# Editing a minibinder against a small secreted protein from leotiomyceta

Target sequence, possibly one domain of the full protein: MQPTHIVTALACFAGFSSAAKRKANEYKSGDCSGALNYGHHSDFLGDVTMDDSSNSVYLANTNVQSNWEFWDGKTRNGGSCGGVKLGLAPHMECNNLNDAYPGKRVRCVRFVD

Starting minibinder, 80 residues: NAVERIEKITRDFFKAFDKLLKKNPGAFSEEIVKEIKEDAADQAKQQLLLVKEGKLTEKKLKSFKNFLKSRANGSGKFSF

Predicted complex (target, then binder):
Amino acid sequence: MQPTHIVTALACFAGFSSAAKRKANEYKSGDCSGALNYGHHSDFLGDVTMDDSSNSVYLANTNVQSNWEFWDGKTRNGGSCGGVKLGLAPHMECNNLNDAYPGKRVRCVRFVD
Amino acid sequence: NAVERIEKITRDFFKAFDKLLKKNPGAFSEEIVKEIKEDAADQAKQQLLLVKEGKLTEKKLKSFKNFLKSRANGSGKFSF
């Protein structure tokens, strides 16, 4: 049993949710169904470039405290977002990379807190 | 009601994931198992907050279920 005398101090030191990593899950499907194409998860995700074979993305940890931006470009080496900022991702739902903005493709997502 | 739907999806996931783990010992490290379960609980909590704010939609519920499916493994055999 954990000692109860440090419960309050432990809560202060454990202010991080160990499950609350930023996530950008890419899928070949258009509706976030099936197996992941790529799974990106890290507390340090910033810009995440969408693979050209991906057709949808689910963005976790985009609740009221933080957001993801959609961008239509990525750098030539695939390291960062570029082009035009298209908008903010809707909270907690699948986003089709080809249909979210008519006539444009989402090629990169950027975490913003 | 929407709360019951979120709770059922979450409960069904944990039940199915525990079966997957028993069928496939060693398929996941202990750290990954913990992370998957914590991710599921966290996303369920955020769905419940959407209900409280009157923002839950059918699309968000479907996306939540798909998120849980994909977190359990990309090998393609997990379903619930």
């Amino acid at each position: 049993m954990q000692p109860t005398h440090i419960v309050t101090a432990l809560a202060c030191f454990a202010g991080f949710s160990s499950a609350a990593k930023r996530k950008a899950n890419e899928y070949k499907s258009g509706d976030c169904s099936g197996a992941l194409n790529y799974g990106h998860h890290s507390d340090f995700l910033g810009d995440v470039t969408m693979d050209d074979s991906s057709n949808s993305v689910y963005l976790a940890n985009t609740n009221v405290q933080s957001n993801w931006e959609f961008w239509d470009g990525k750098t030539r080496n695939g390291g960062s977002c570029g082009g035009v900022k298209l908008g903010l991702a809707p909270h907690m739902e699948c986003n089709n990379l080809n249909d979210a903005y008519p006539g444009k493709r989402v090629r990169c997502v950027r975490f913003v807190d | 009601n929407a709360v019951e739907r979120i709770e059922k999806i979450t409960r069904d996931f944990f039940k199915a994931f525990d079966k997957l783990l028993k069928k496939n010992p060693g398929a996941f490290s202990e750290e990954i198992v913990k992370e998957i379960k914590e991710d599921a609980a966290d996303q369920a909590k955020q769905q419940l907050l959407l209900v409280k704010e009157g923002k839950l939609t059918e699309k968000k519920l479907k996306s939540f279920k798909n998120f849980l499916k994909s977190r359990a493994n990309g090998s393609g055999k997990f379903s619930f």

The starting binder meets the target with helices 2 and 3. Helix 2 gathers around target Met92 and reaches Tyr58 and Lys23. Helix 3 pairs lysines with target Glu93, hydrogen-bonds to the backbone of the target's loops and extends to its Tyr27 and Leu36.

All structures and effects on binding here are computed from a model's assessment of the interface, not measured. Each round edits the best design so far, called the parent sequence.

Round 1. F14L+K60R changes binder Phe14 in helix 1, which has no stable target contact, and Lys60 in helix 3, which bonds to target Glu93 and the His91 backbone. Given this pair, the model expects improved binding, and both edits are kept. Arg60 retains those bonds and also lies against Glu93. The pose shifts, with Leu14 meeting target Leu10 and binder Leu49 and Leu50 reaching target Val64. Added hydrophobic contact may explain the gain, though neither edit is isolated.

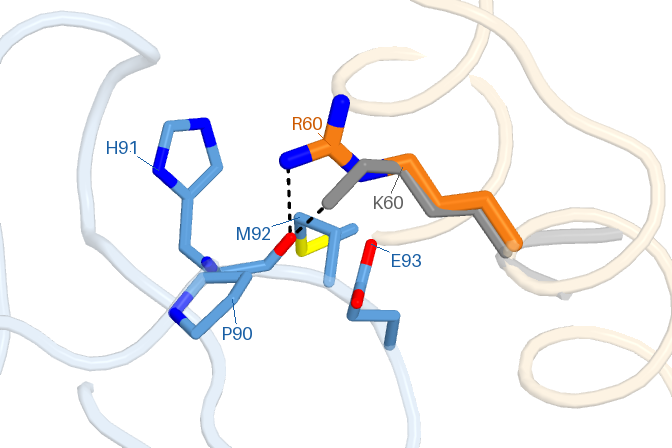
K60R near target His91 and Glu93, with the old binder laid onto the new pose, the old side chain gray, the new one orange and target residues blue. Each close-up shows one of several predicted models, with close polar atoms joined by dashes; some don't hold up in repeat predictions, and the text doesn't count them.

Round 2. Q43H+Q46I replaces two helix 2 glutamines that touch target Met92, with Gln43 also hydrogen-bonding to target Tyr58. The predicted consequence for complex formation is a large loss, so the parent sequence stands. The binder can no longer be placed reliably, leaving no contacts to interpret.

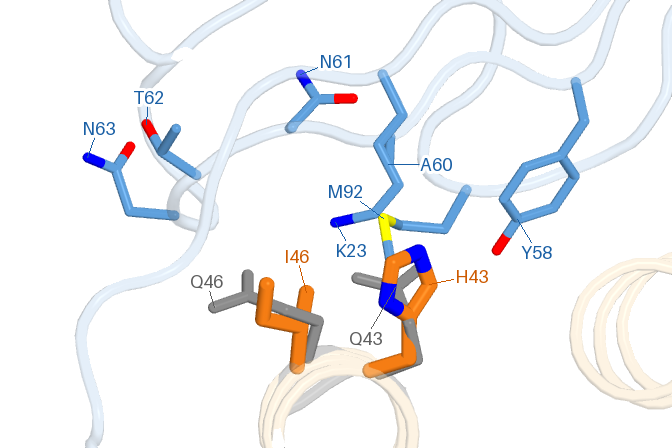
Q43H+Q46I near target Tyr58, Asn61 and Met92.

Round 3. Q46I alone replaces binder Gln46, which rests against target Met92. For modelled binding, it is strongly detrimental and is dropped. The pose is again uncertain, so this edit could account for round 2 by itself. A stiff, β-branched side chain may fit poorly where flexible, polar glutamine sits.

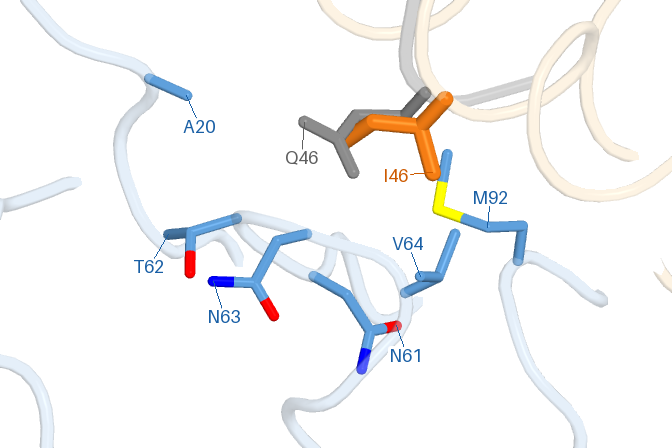
Q46I beside target Asn61, Thr62 and Met92.

Round 4. Q43H+G74P changes binder Gln43, the partner of target Tyr58 and Met92, and loop residue Gly74, which makes no lasting contact. Predicted affinity goes up, and both edits join the parent sequence. His43 keeps the glutamine's contacts and adds packing against Tyr58. Pro74 settles on target Leu36, with a hydrogen bond between their backbones. A compact polar ring and a stiffer loop could each contribute.

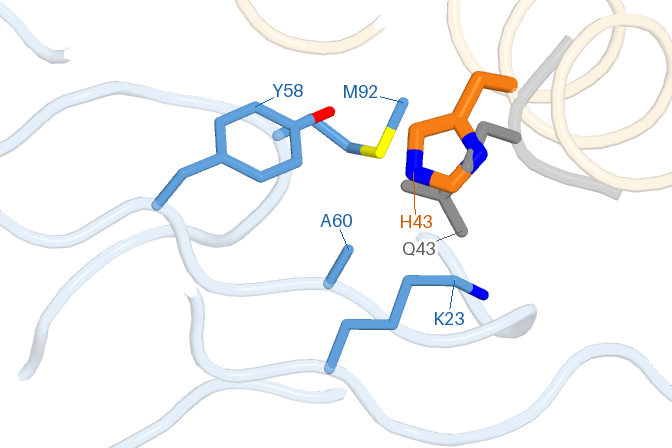
Q43H among target Lys23, Tyr58, Ala60 and Met92.

Round 5. A41Q+L50R alters helix 2, where Ala41 touches target Leu10 and Leu50 touches target Met92. In computed binding, this is a long step backward from the parent sequence, and it is discarded. The pose moves, and Gln41 has no stable partner, although Arg50 reaches target Val64, His91 and Met92. Longer polar side chains probably disturb these hydrophobic contacts.

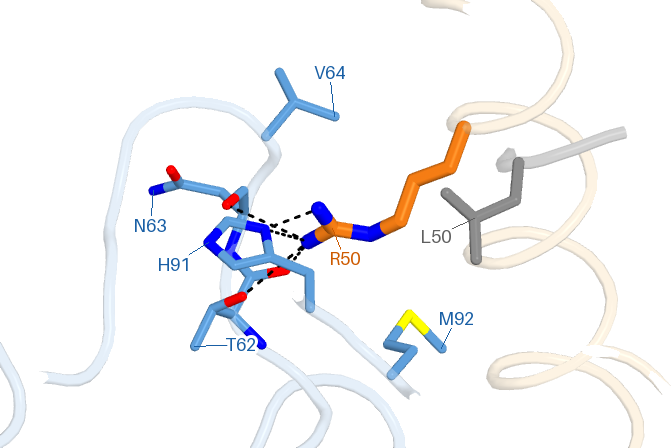
L50R near target Val64, His91 and Met92.

Round 6. E38Y replaces Glu38 in helix 2, which hydrogen-bonds to target Ser17. The model expects essentially unaltered binding, and the edit is not kept. Tyr38 lies against target Ala14 and Ala20 instead, apparently trading a polar contact for packing of similar value.

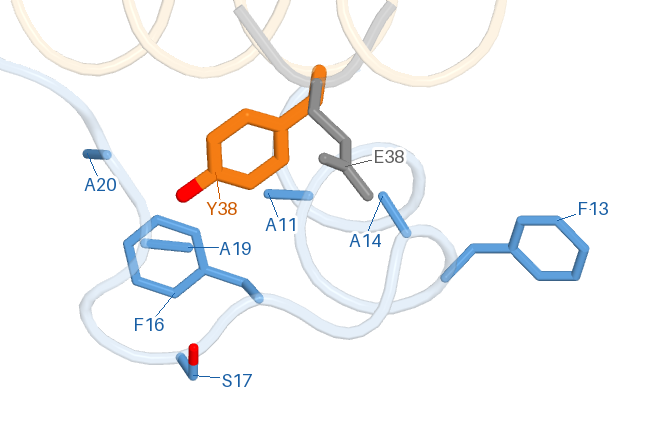
E38Y near target Ala14, Ser17 and Ala20.

Round 7. H43A+G76I changes binder His43, which engages target Tyr58 and Met92, and loop residue Gly76, which grazes target Ala35. The computed result is a large loss of binding, and neither edit stays. Neither new residue holds a target contact, and in the shifted pose binder Gln47 leaves Met92. Losing the histidine's ring and hydrogen bond is a plausible cause, but Ile76 may contribute.

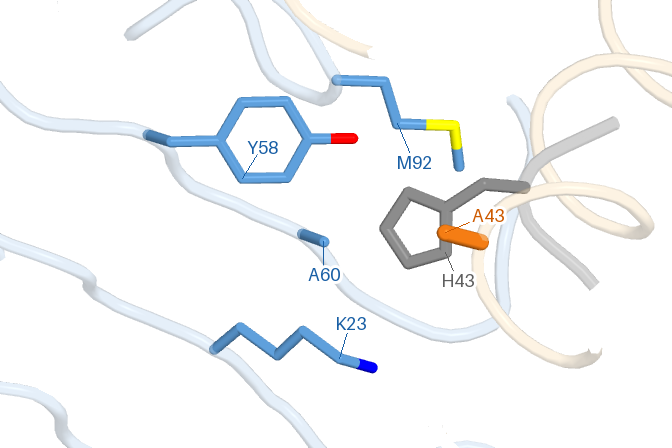
H43A beside target Tyr58 and Met92.

Round 8. Q46I+P74K replaces binder Gln46, now against target Thr62 and Met92, and Pro74, the partner of target Leu36. The pair is predicted to be highly detrimental to binding and is rejected. No dependable pose emerges, as with Q46I alone, so little can be learned about Lys74.

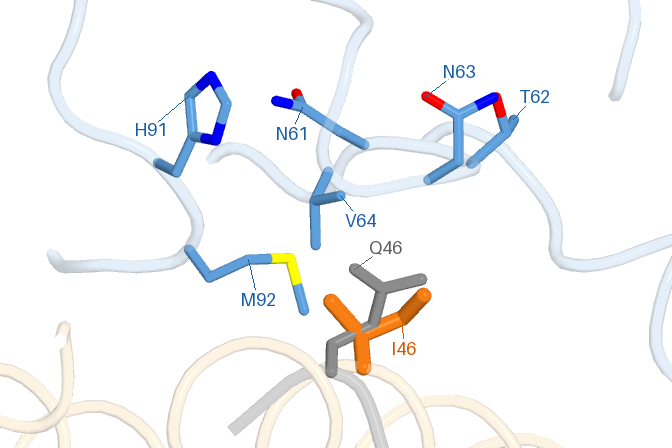
Q46I near target Thr62, His91 and Met92.

Round 9. D42H+N66P changes Asp42 in helix 2, which touches target Ala20, and Asn66 in helix 3, which bonds to the target's Asp31 backbone and contacts its Cys32 and Ser33. Predicted affinity falls sharply, leaving the parent sequence in place. His42 keeps Ala20 and bonds to the target's Thr62 backbone, but Pro66 only brushes the surface, and binder Lys62 loses its salt bridge to Asp31. Proline cannot donate a hydrogen bond and may distort the helix, making it the likelier cause.

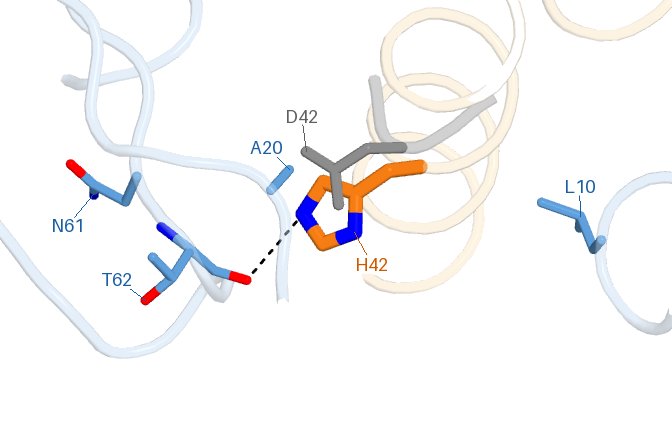
D42H near target Ala20 and Thr62.

Round 10. R11H replaces Arg11 in helix 1, which just reaches target Ile6. In modelled binding it is neither a clear gain nor a clear loss, and Arg11 stays. His11 rests on target Met1 and Ile6, suggesting that contact at this edge adds little.

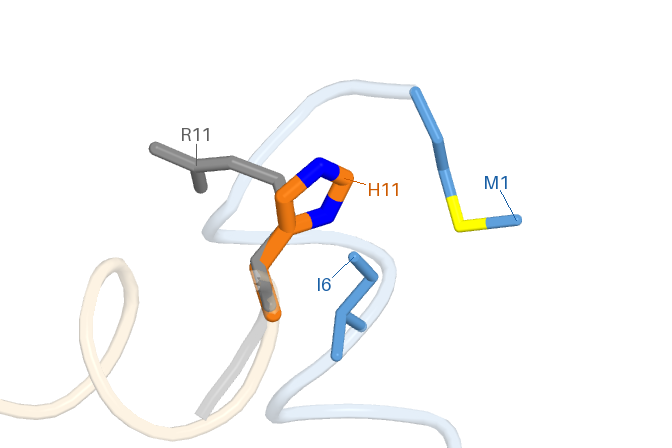
R11H beside target Met1 and Ile6.

Round 11. D42M+H43Y changes binder Asp42, next to target Ala20, and His43, hydrogen-bonded to target Tyr58. The model expects greatly diminished binding, and both edits are dropped. Met42 still touches Ala20, while Tyr43 gives up Tyr58 and lies against target Ala20, Lys23, Ala60 and Met92. The pose shifts, and binder Asp39 loses its salt bridge to Lys23. The larger ring may not fit where histidine does.

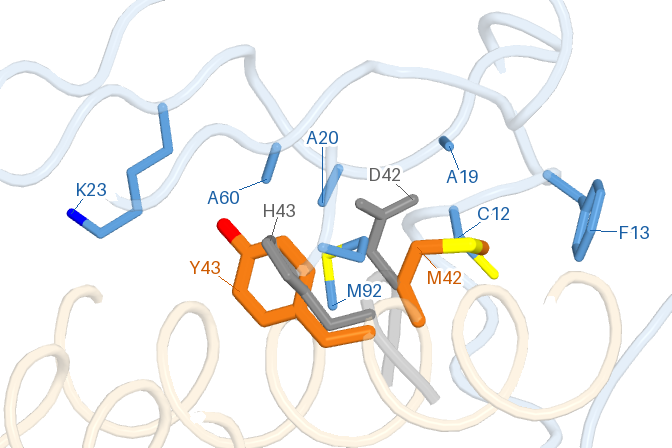
D42M+H43Y among target Ala20, Lys23, Tyr58 and Met92.

Round 12. Q47L replaces Gln47 in helix 2, which lies against target Met92. The predicted effect on complex formation is a gain, and Leu47 enters the parent sequence. It touches the same methionine, while binder Lys34 gains contact with target Phe16 and binder Asn66 bonds to the target's Cys32 backbone. Leucine favors helices and is probably a better match than an amide for methionine's nonpolar side chain.

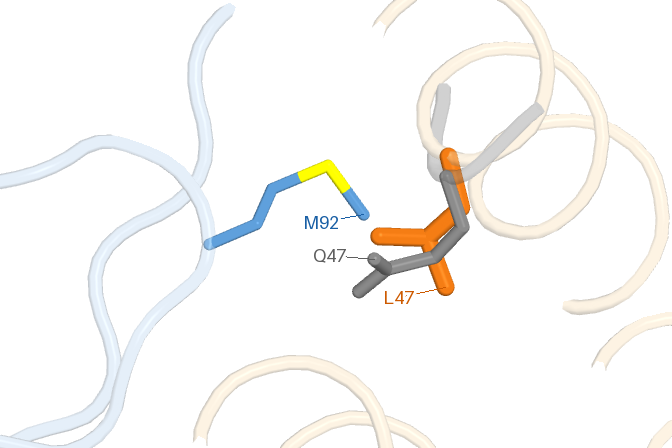
Q47L beside target Met92.

Round 13. Q46I+R60W changes binder Gln46, which touches target Met92 and now bonds to the Asn61 backbone, and binder Arg60, the partner of target His91 and Glu93. For computed binding the pair is severely detrimental, and it is discarded. The model finds no reliable placement. That matches the earlier Ile46 variants, so the cost of removing arginine's salt bridge is unknown.

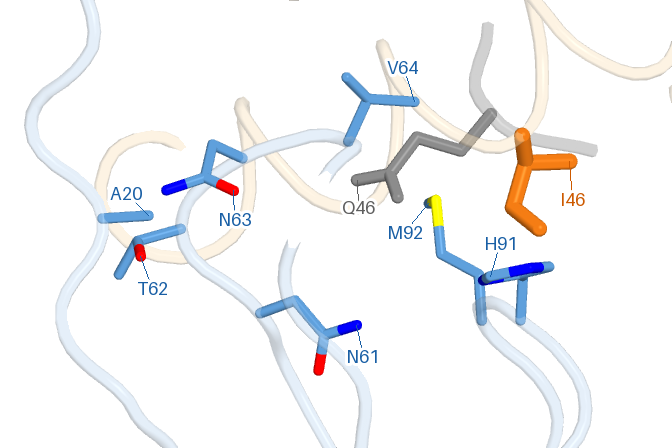
Q46I near target Asn61, Val64 and Met92.

Round 14. K37R+F67Y alters Lys37 in helix 2, against target Phe13, and Phe67 in helix 3, against target Lys23 and Tyr58. Predicted affinity goes down, and the parent sequence is retained. Arg37 loses Phe13, while Tyr67 keeps the old partners and adds target Asn25 and His41. Either the lost contact or the cost of burying a hydroxyl could be responsible.

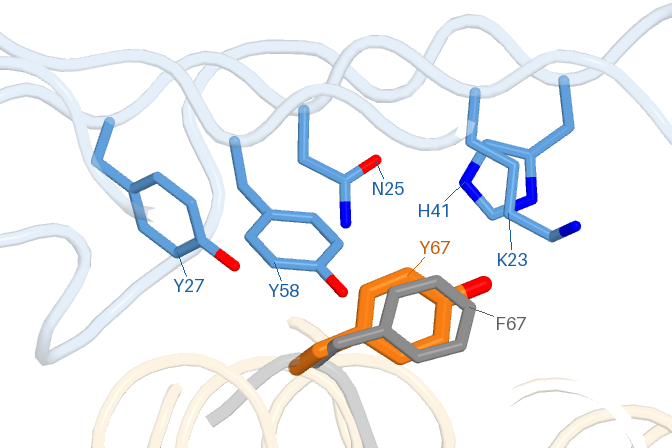
F67Y among target Lys23, Asn25, His41 and Tyr58.

Round 15. Q46Y+N66L replaces binder amides that hydrogen-bond to the target's backbone, Gln46 at Asn61 and Asn66 at Asp31 and Cys32. In predicted binding this is a major step backward, and it is not kept. Tyr46 contacts target Val64 and Met92 and bonds to His91. Leu66 stays on target Cys32 and Ser33 without hydrogen bonds, and binder Lys62 parts from Asp31. The new packing seems unable to replace the lost polar interactions.

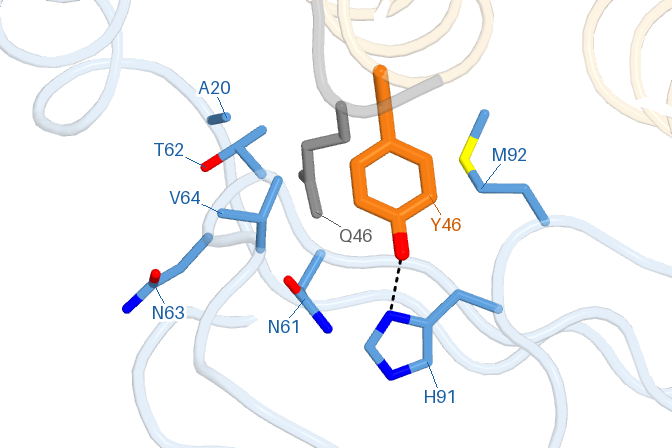
Q46Y near target Asn61, Val64, His91 and Met92.

Round 16. H43W+K59I changes binder His43, on target Tyr58 and Met92, and Lys59 in helix 3, which pairs with target Glu93 and bonds to the Cys94 backbone. The model expects much weaker binding, so both edits are dropped. Ile59 has no lasting contact. Trp43, like Tyr43, loses Tyr58, and binder Asp39 again loses its salt bridge to target Lys23. Excess bulk and the missing charge may both matter.

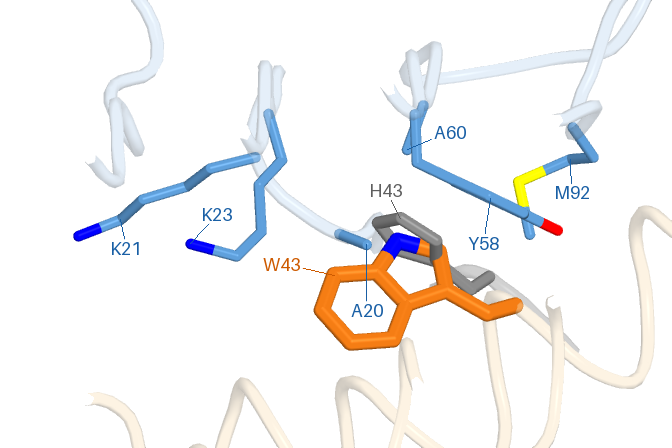
H43W among target Ala20, Lys23, Tyr58 and Met92.

Round 17. P74K+G76F edits the binder loop, where Pro74 holds target Leu36 and Gly76 skims target Gly34 and Ala35. The modelled consequence is a large loss of binding, and the parent sequence stands. Neither new residue stays in contact with the target. Proline's rigidity, glycine's backbone freedom or both may help lay this loop against Leu36.

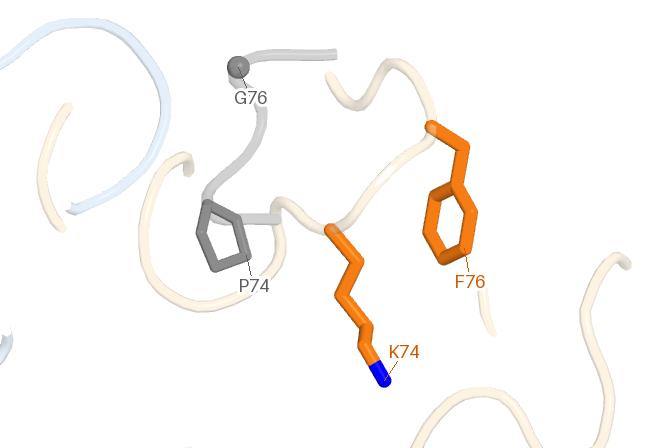
P74K+G76F with the old binder laid onto the new pose and no target residue near enough to draw.

The best design overall carries F14L+Q43H+Q47L+K60R+G74P. It is predicted to bind far better than the starting design, with a confidently modelled interface.

Final sequence: NAVERIEKITRDFLKAFDKLLKKNPGAFSEEIVKEIKEDAADHAKQLLLLVKEGKLTEKRLKSFKNFLKSRANPSGKFSF

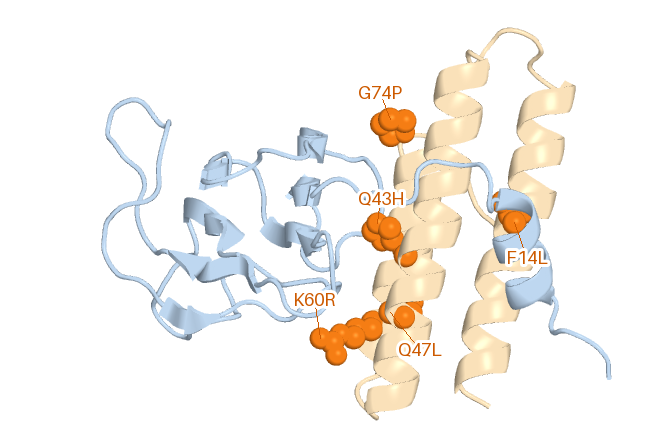
The final complex, with the target pale blue, the binder pale orange and side chains that differ from the start as orange spheres.

The predictions favor a binder whose helix 2 fits closely around target Met92 and Tyr58. That means a compact hydrogen-bonding ring at binder position 43 (histidine), a flexible amide at 46 (glutamine) and a nonpolar side chain at 47 (leucine, the only gain traced to a single edit). Alongside them, binder Asp39 pairs with target Lys23, and binder Leu14, Lys37 and Ala41 cover target Phe13.

On helix 3, they favor positive charges at 59 and 60 for target Glu93 and at 62 for target Asp31. Small polar side chains at 63, 66 and 70 supply hydrogen bonds, Phe67 meets target Lys23 and Tyr58, and Pro74 in the following loop rests on target Leu36.

The clearest thing to avoid is isoleucine at 46. On the less direct evidence of paired edits, the predictions also disfavor alanine or large aromatics at 43, tyrosine at 46, long polar residues at 41 and 50, and replacing binder Lys59, Asn66, Pro74 or Gly76. Extra contact seems to offer little when it costs existing hydrogen bonds and salt bridges.